Nanobody mutations against a betaproteobacterial cytochrome c domain

The chemical problem at this site is to cover nonpolar patches while accommodating the acidic and basic side chains and loop backbone that lie among them. The target is a cytochrome c domain-containing protein from Betaproteobacteria, and the binder is a nanobody of 115 residues. All structures and effects described here come from comparing computed models of the complex, not from measurement.

Target sequence: MKRLFSQGLFAALALCAFSTSYAASSPEVEALVKEGHRLFTTEKFNGNGRVCETCHVAGGKTAGHLPNGKPMPSLMNAAAVFPRVRHGQVTSLEDQVRKCVGGAIEGTPPEYGSKELGALSVYITSLSEGKAIELGGTPQ

Starting nanobody: QVQLQESGGGLVQAGGSLRLSCAVSGISIILRTMYWYRQAPGKQRELVAIINAADLALYADSAKGRFTISRDNTKNTVYLQMDNLKPEDTAVYYCNAIIEEREYWGQGTQVTVSS

Predicted structure:
Amino acid sequence: MKRLFSQGLFAALALCAFSTSYAASSPEVEALVKEGHRLFTTEKFNGNGRVCETCHVAGGKTAGHLPNGKPMPSLMNAAAVFPRVRHGQVTSLEDQVRKCVGGAIEGTPPEYGSKELGALSVYITSLSEGKAIELGGTPQ
Amino acid sequence: QVQLQESGGGLVQAGGSLRLSCAVSGISIILRTMYWYRQAPGKQRELVAIINAADLALYADSAKGRFTISRDNTKNTVYLQMDNLKPEDTAVYYCNAIIEEREYWGQGTQVTVSS
């Protein structure tokens, strides 16, 4: 449960065996996660008919495959490994989502700052909830 | 042009708190992932915290439980609340945005935690 006190914040914090607990998601976060999941499973981005889930199976929760059949890791912990640096080039999670839409889906990548890109990235991040940042780590 | 400006650093005793601010201009932070990094003397810059489009946060192990990243979209500003500070938190703190694989950095704000 969350703390209840604004002003007593610290009297209450000082007196309690207060532990940080993982906060429940807000309704706004839940709505974005839900929208991101919907886009992940249904949105074709005016592309070749693939959706994110075509390659990232089971909502991204299990190992999937590239269009050529080559296996790839699940999206579990994927958000925690971004931003990635390769050959001096930094790639954010949003950059990677846009690359997958333009590449494997051959569609129109959602714009930076759009609700669509935000919702997709929030959904993928929800699969890493509770994980520490592991730059250079491997998704499960 | 995209500009980020950090503030709120200073000298604080161990166990104390500071709140850092990163004022952003040239882009809106709405629905945009923002980052805090730090660099201690003689060390590589390290990622401390991430805040995404829905204010979901990810933290480095060294920060988890003590630091909180947040934003105020109406002020176009990102925050890092740092509690229970330790001497090893002494570093220059930077906010960062990544747009089309380009990094944008502020000038940094010094945080010094005395024992």

Numbering is sequential along each chain and follows no antibody scheme. Mutations are always in the nanobody. Each mutant is built on and compared with the incumbent, the best design up to that point.

The first mutant is Ile98Arg + Ile99Leu, in CDR3. Ile98 rests against target Pro83, Val90 and Ser92, while Ile99 only grazes target Asp95. The pair is predicted to be severely harmful, and the model no longer places the nanobody reliably. A long, charged arginine probably suits the largely nonpolar patch poorly, although the leucine may share the blame.

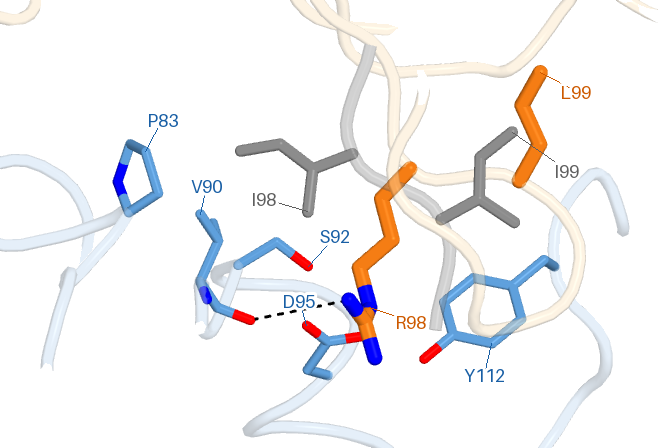
Ile98Arg + Ile99Leu near target Pro83, Val90, Ser92 and Asp95, with old side chains in gray, new ones in orange and target residues in blue. In every panel, a dashed line is a polar contact in that particular model; a bond that most other predictions lack is treated as absent in the text.

Glu101Asp shortens a well-connected CDR3 residue. Glu101 lies along target Gln89, Val90, Thr91 and Asp95, hydrogen bonds to Thr91 and, through its backbone, to Asp95, and forms a salt bridge with target Lys99. The predicted effect is strongly deleterious. Aspartate keeps the salt bridge and remains near the like charge of Asp95, but loses the packing and hydrogen bonds. Reach appears to matter here, since retaining the charge is not enough.

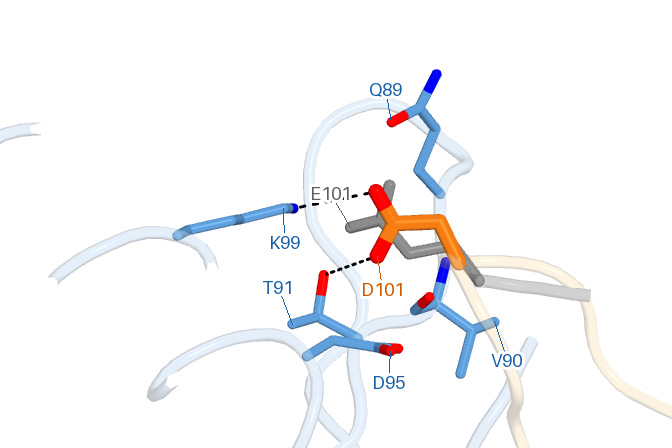
Glu101Asp with target Gln89, Val90, Thr91, Asp95 and Lys99.

Leu56Pro alters a CDR2 leucine that leans on the target's helical residues Val29 and Thr125. It is predicted to be very harmful, leaving no trustworthy binding pose. Proline has less reach and restricts the backbone, so it may both give up the contact and distort the loop.

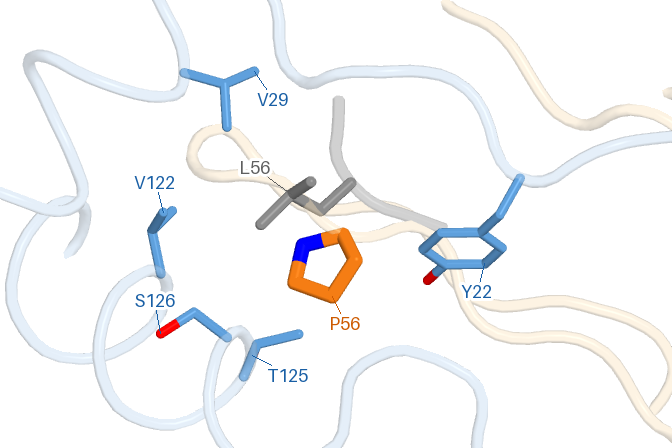
Leu56Pro laid onto the incumbent's pose, with target Val29, Val122 and Thr125.

Glu103Gln removes the charge from a CDR3 residue that touches target Val90. This is predicted to be beneficial, and the mutant becomes the incumbent. Glutamine makes the same contact as glutamate, so the contacts do not explain the gain.

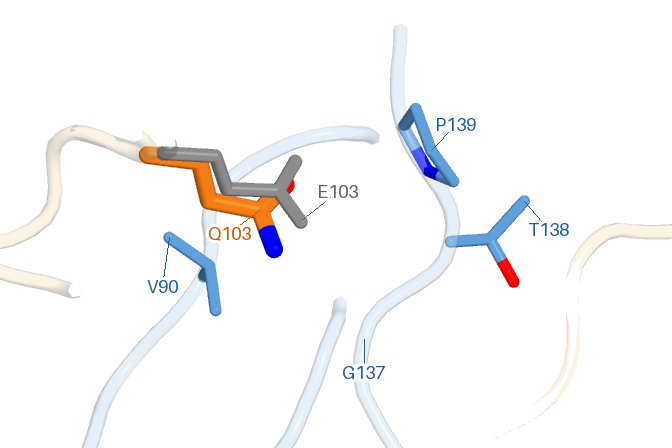
Glu103Gln with target Val90, Thr138 and Pro139.

Leu58Arg replaces a CDR2 leucine that, in this incumbent, sits against target Thr125 and Ile133. The mutation is predicted to be helpful and is carried forward. Arginine packs against target Ala80 and Ile133 and hydrogen bonds to the backbone of Ala79, Lys131 and Ala132, while nanobody Leu31 loses touch with target Gly113. The likely advantage is a polar group that can engage the neighboring backbone, which leucine cannot do.

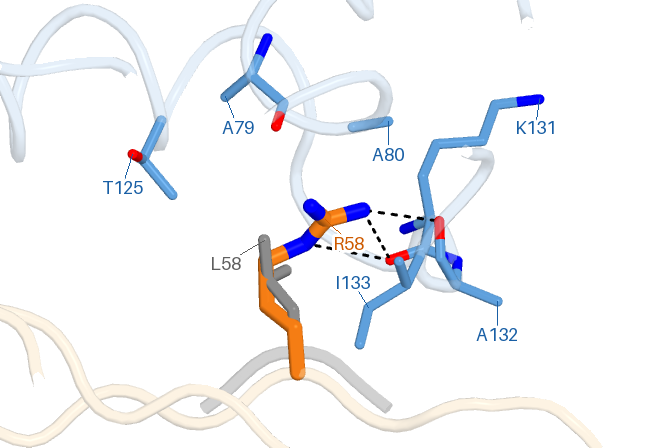
Leu58Arg with target Ala79, Ala80, Lys131, Ala132 and Ile133.

Ala53Ser + Ile98Val makes two modest changes, one at the CDR2 alanine lying on target Gly118 and one at the isoleucine covering target Pro83, Val90 and Ser92. Together they are predicted to be highly deleterious. Serine gains a hydrogen bond to the Gly118 backbone, but valine no longer reaches Pro83. The backbone hydrogen bonds from nanobody Tyr59 to target Ile133 and from nanobody Glu101 to target Gln89 also disappear. Underfilling the Pro83 patch may loosen the whole fit, though neither mutation is tested alone.

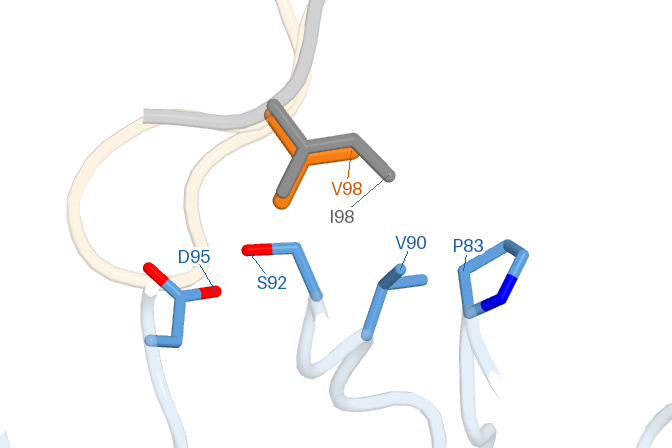
Ile98Val with target Pro83, Val90 and Ser92.

Glu101Gln keeps the length of the residue that spans target Gln89 to Thr91, but removes the charge that pairs with Lys99 and sits near Asp95. The prediction is neutral, so glutamate stays. Glutamine hydrogen bonds to Thr91, Lys99 and the Val90 backbone and keeps most of the packing, while nanobody Arg58 sheds some contacts. Taken with the aspartate result, this suggests that length and hydrogen bonding count for more than charge at position 101.

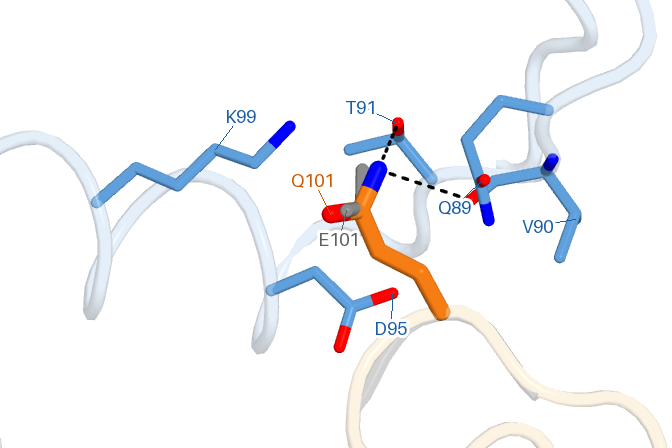
Glu101Gln with target Gln89, Val90, Thr91, Asp95 and Lys99.

Arg58Ile puts a branched hydrocarbon in place of the arginine that bonds to the backbone of target Ala79, Lys131 and Ala132. It is predicted to be harmful. Isoleucine touches only target Ile133, and that residue loses its contact with nanobody Leu47 and its backbone hydrogen bond with nanobody Tyr59. The Glu101 backbone bond to target Gln89 goes too. As with leucine, a wholly nonpolar side chain seems a poorer match for this stretch of loop.

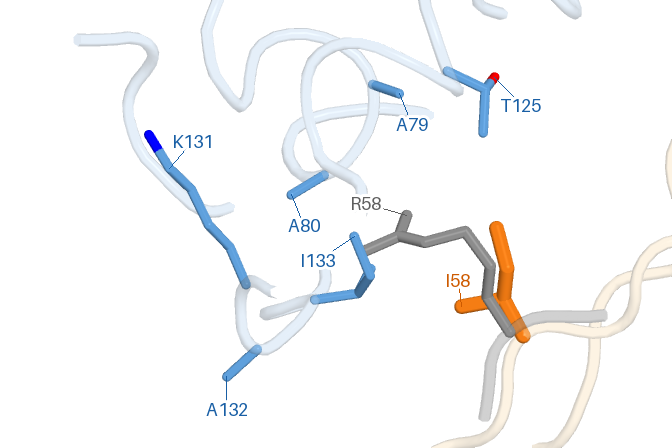
Arg58Ile with target Ala79, Lys131, Ala132 and Ile133.

Ala54Gly deletes a CDR2 methyl group that contacts target Val29 and Val122. The loss is predicted to be harmless, but with no gain the incumbent stands. Glycine merely brushes those residues and target Leu32, and nanobody Leu31 regains target Gly113. The methyl group apparently contributes little.

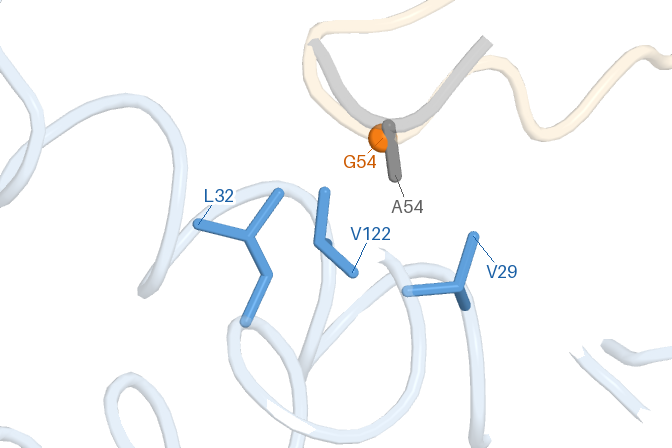
Ala54Gly with target Val29, Leu32 and Val122.

In CDR1, Arg32Lys exchanges one basic residue for another against target Tyr112. The swap is predicted to be neutral and is not kept. Lysine still lies on Tyr112 and, along with nanobody Leu31, now touches target Gly113, while nanobody Glu101 stops packing against target Thr91. Either long side chain seems able to cover the tyrosine.

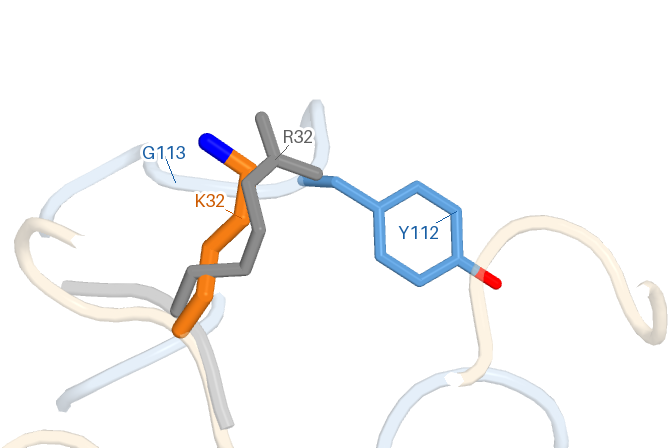
Arg32Lys with target Tyr112 and Gly113.

Ile30Thr + Arg102His changes a CDR1 residue that skims target Gly113 and a CDR3 residue that skims target Val90. The predicted effect is neutral, and the incumbent is unchanged. Both replacements remain just as peripheral, which probably explains why their chemistry matters so little.

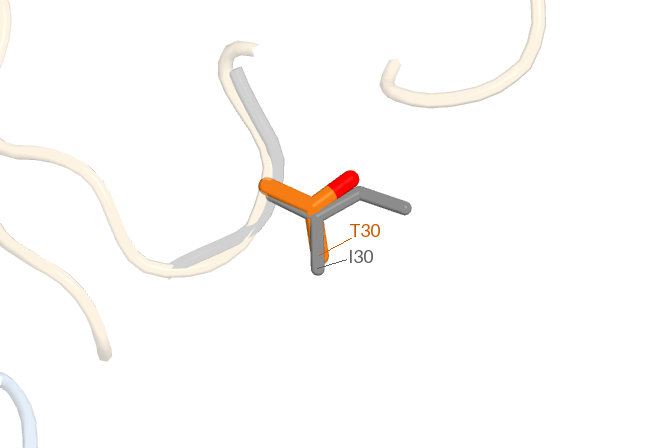
Ile30Thr, with no target residue close enough to be drawn.

Asn52Arg + Ala54Gly combines the earlier glycine with a change at a CDR2 asparagine that hardly reaches target Val122 and Thr125. This mutant is predicted to be beneficial and takes over as the incumbent. Arg52 packs against target Leu93 and Thr125, hydrogen bonds to Thr125 and forms a salt bridge with target Glu94. Nanobody Thr33 and Leu56 gain packing nearby, whereas Arg58 gives up its contacts with target Ala80, Lys131 and Ala132. Because Ala54Gly alone is predicted to be neutral, the gain probably comes from the arginine reaching an acid that asparagine cannot, perhaps helped by the room glycine leaves.

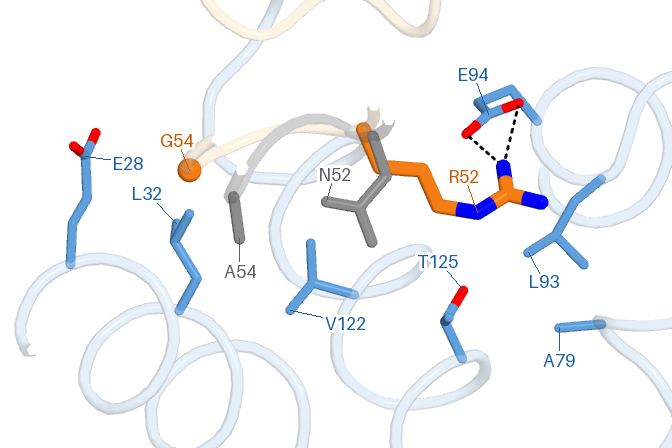
Asn52Arg + Ala54Gly with target Leu32, Leu93, Glu94, Val122 and Thr125.

Ile30Arg + Gln103Glu puts a positive charge at the fringe near target Gly113 and restores the original acid beside target Val90. The combination is predicted to be harmless and is not adopted. Contacts at both positions stay as they were. The earlier benefit of Gln103 may therefore depend on the rest of the design, or Arg30 may offset its loss.

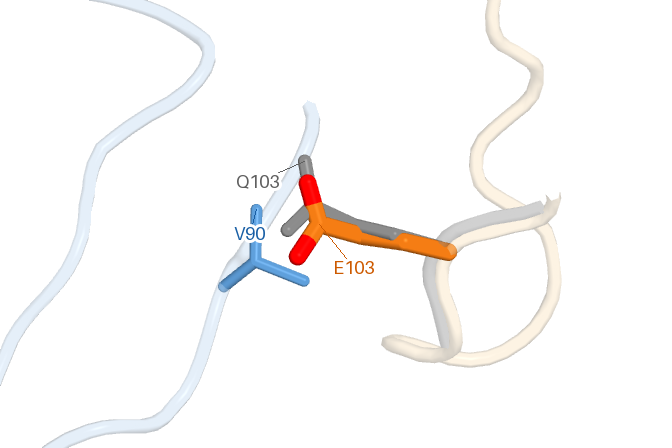
Gln103Glu with target Val90.

Arg32Pro + Ile50Lys replaces the arginine on target Tyr112 and the CDR2 isoleucine on target Ile133. A large harmful effect is predicted, with no dependable pose for the complex. Lysine would bring a charge into a nonpolar contact, and proline could bend CDR1 away from the tyrosine. Either could account for the result.

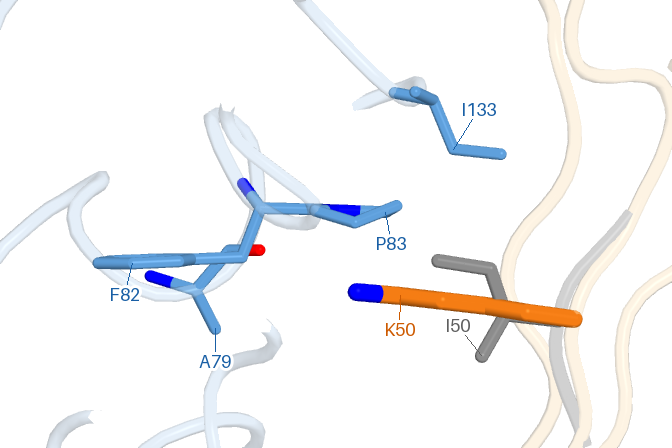
Ile50Lys laid onto the incumbent's pose, with target Ala79, Phe82, Pro83 and Ile133.

Arg58Ser + Glu100Asp shortens two side chains. Arg58 now lies against target Thr125 and bonds to its backbone, while Glu100 rests on target Tyr112 and uses its own backbone to bond to Asp95 and Tyr112. The pair is predicted to be neutral, so neither is kept. Aspartate preserves the Glu100 contacts, and serine touches target Ile133 instead of Thr125. With Arg52 present, arginine at 58 appears dispensable, and a small polar residue can serve.

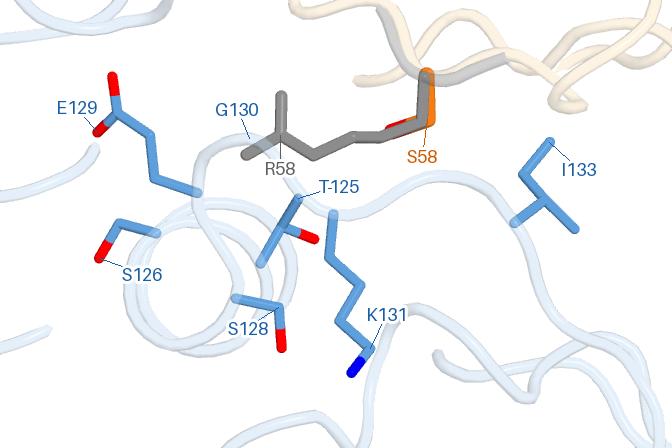
Arg58Ser with target Thr125, Gly130, Lys131 and Ile133.

Gln103Tyr introduces an aromatic ring where glutamine meets target Val90. It is predicted to be harmless, and glutamine remains. Tyrosine also contacts only Val90, so the extra surface seems to find no use.

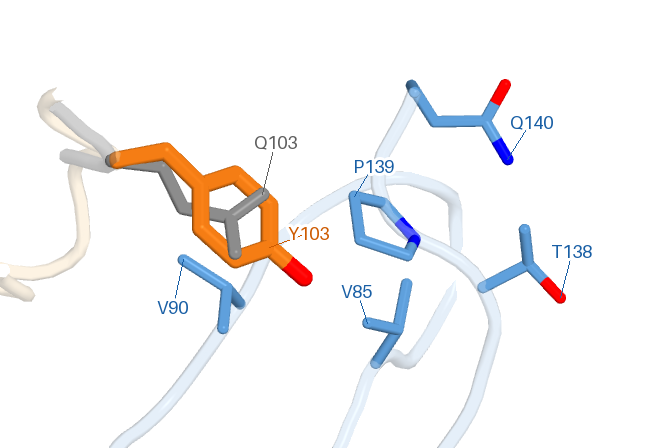
Gln103Tyr with target Val85, Val90, Thr138 and Pro139.

Glu100Tyr places a ring at the position that packs on target Tyr112 and makes backbone bonds to it and to Asp95. Here too the prediction is neutral and the incumbent holds. Tyrosine keeps the Tyr112 contacts and gains a hydrogen bond to target Glu111, but loses the bond to Asp95. These changes may roughly cancel.

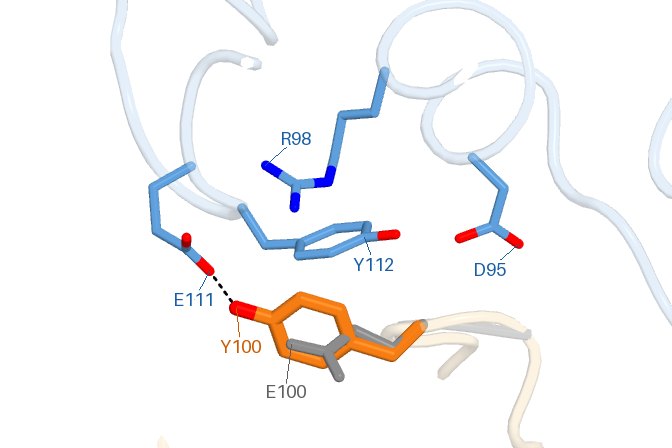
Glu100Tyr with target Asp95, Arg98, Glu111 and Tyr112.

Ile50Leu + Gln103Lys changes the residues that contact target Ile133 and Val90, respectively. The mutant is predicted to be neutral and does not displace the incumbent. Both contacts persist. Nanobody Arg52 picks up target Ser121 and Arg58 picks up Ile133, while Thr33 stops packing against target Glu94. Leucine presumably supplies the same nonpolar cover as isoleucine.

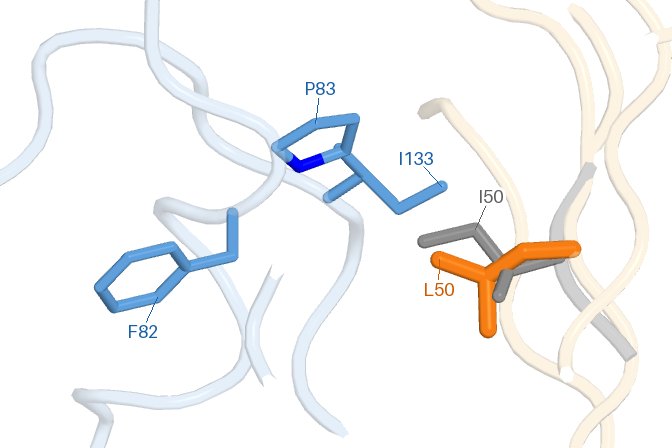
Ile50Leu with target Phe82, Pro83 and Ile133.

The best design overall carries Asn52Arg + Ala54Gly + Leu58Arg + Glu103Gln. It is predicted to be far better than the starting nanobody, and its interface is modelled with confidence.

Final nanobody: QVQLQESGGGLVQAGGSLRLSCAVSGISIILRTMYWYRQAPGKQRELVAIIRAGDLARYADSAKGRFTISRDNTKNTVYLQMDNLKPEDTAVYYCNAIIEERQYWGQGTQVTVSS

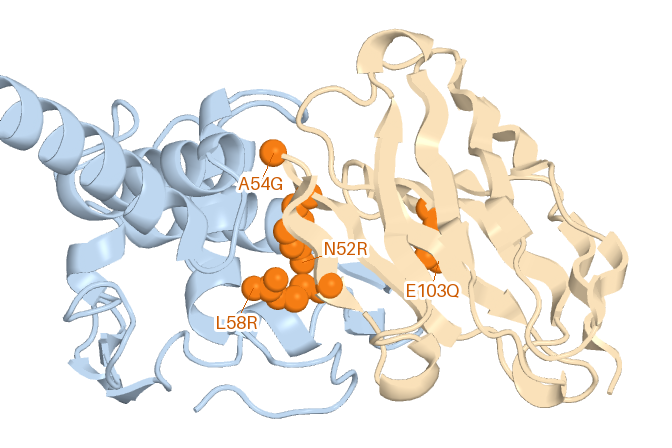
The final complex, with the target in pale blue, the nanobody in pale orange and side chains that differ from the start as orange spheres.

For this target, the predictions favor nonpolar cover of its hydrophobic patches: nanobody Ile98 on target Pro83 and Val90, Leu56 on Val29, Val122 and Thr125, and isoleucine or leucine at 50 on Ile133. Nanobody Tyr35 and Leu47 add packing, and Tyr59 pairs its backbone with target Ile133, although these positions are untested. Among the polar contacts, the models favor arginine at 52 reaching target Glu94 and Thr125, glutamate or glutamine at 101 reaching target Thr91 and Lys99, and a polar residue over an aliphatic one at 58. Positions 30, 54, 100, 102 and 103 tolerate the substitutions tried, with Gln103 beneficial in one background. The predictions argue against shortening residue 101 and against proline at 56. Less certainly, because these changes come in pairs, they also argue against a charged or smaller residue at 98, a charge at 50, serine at 53 and proline at 32.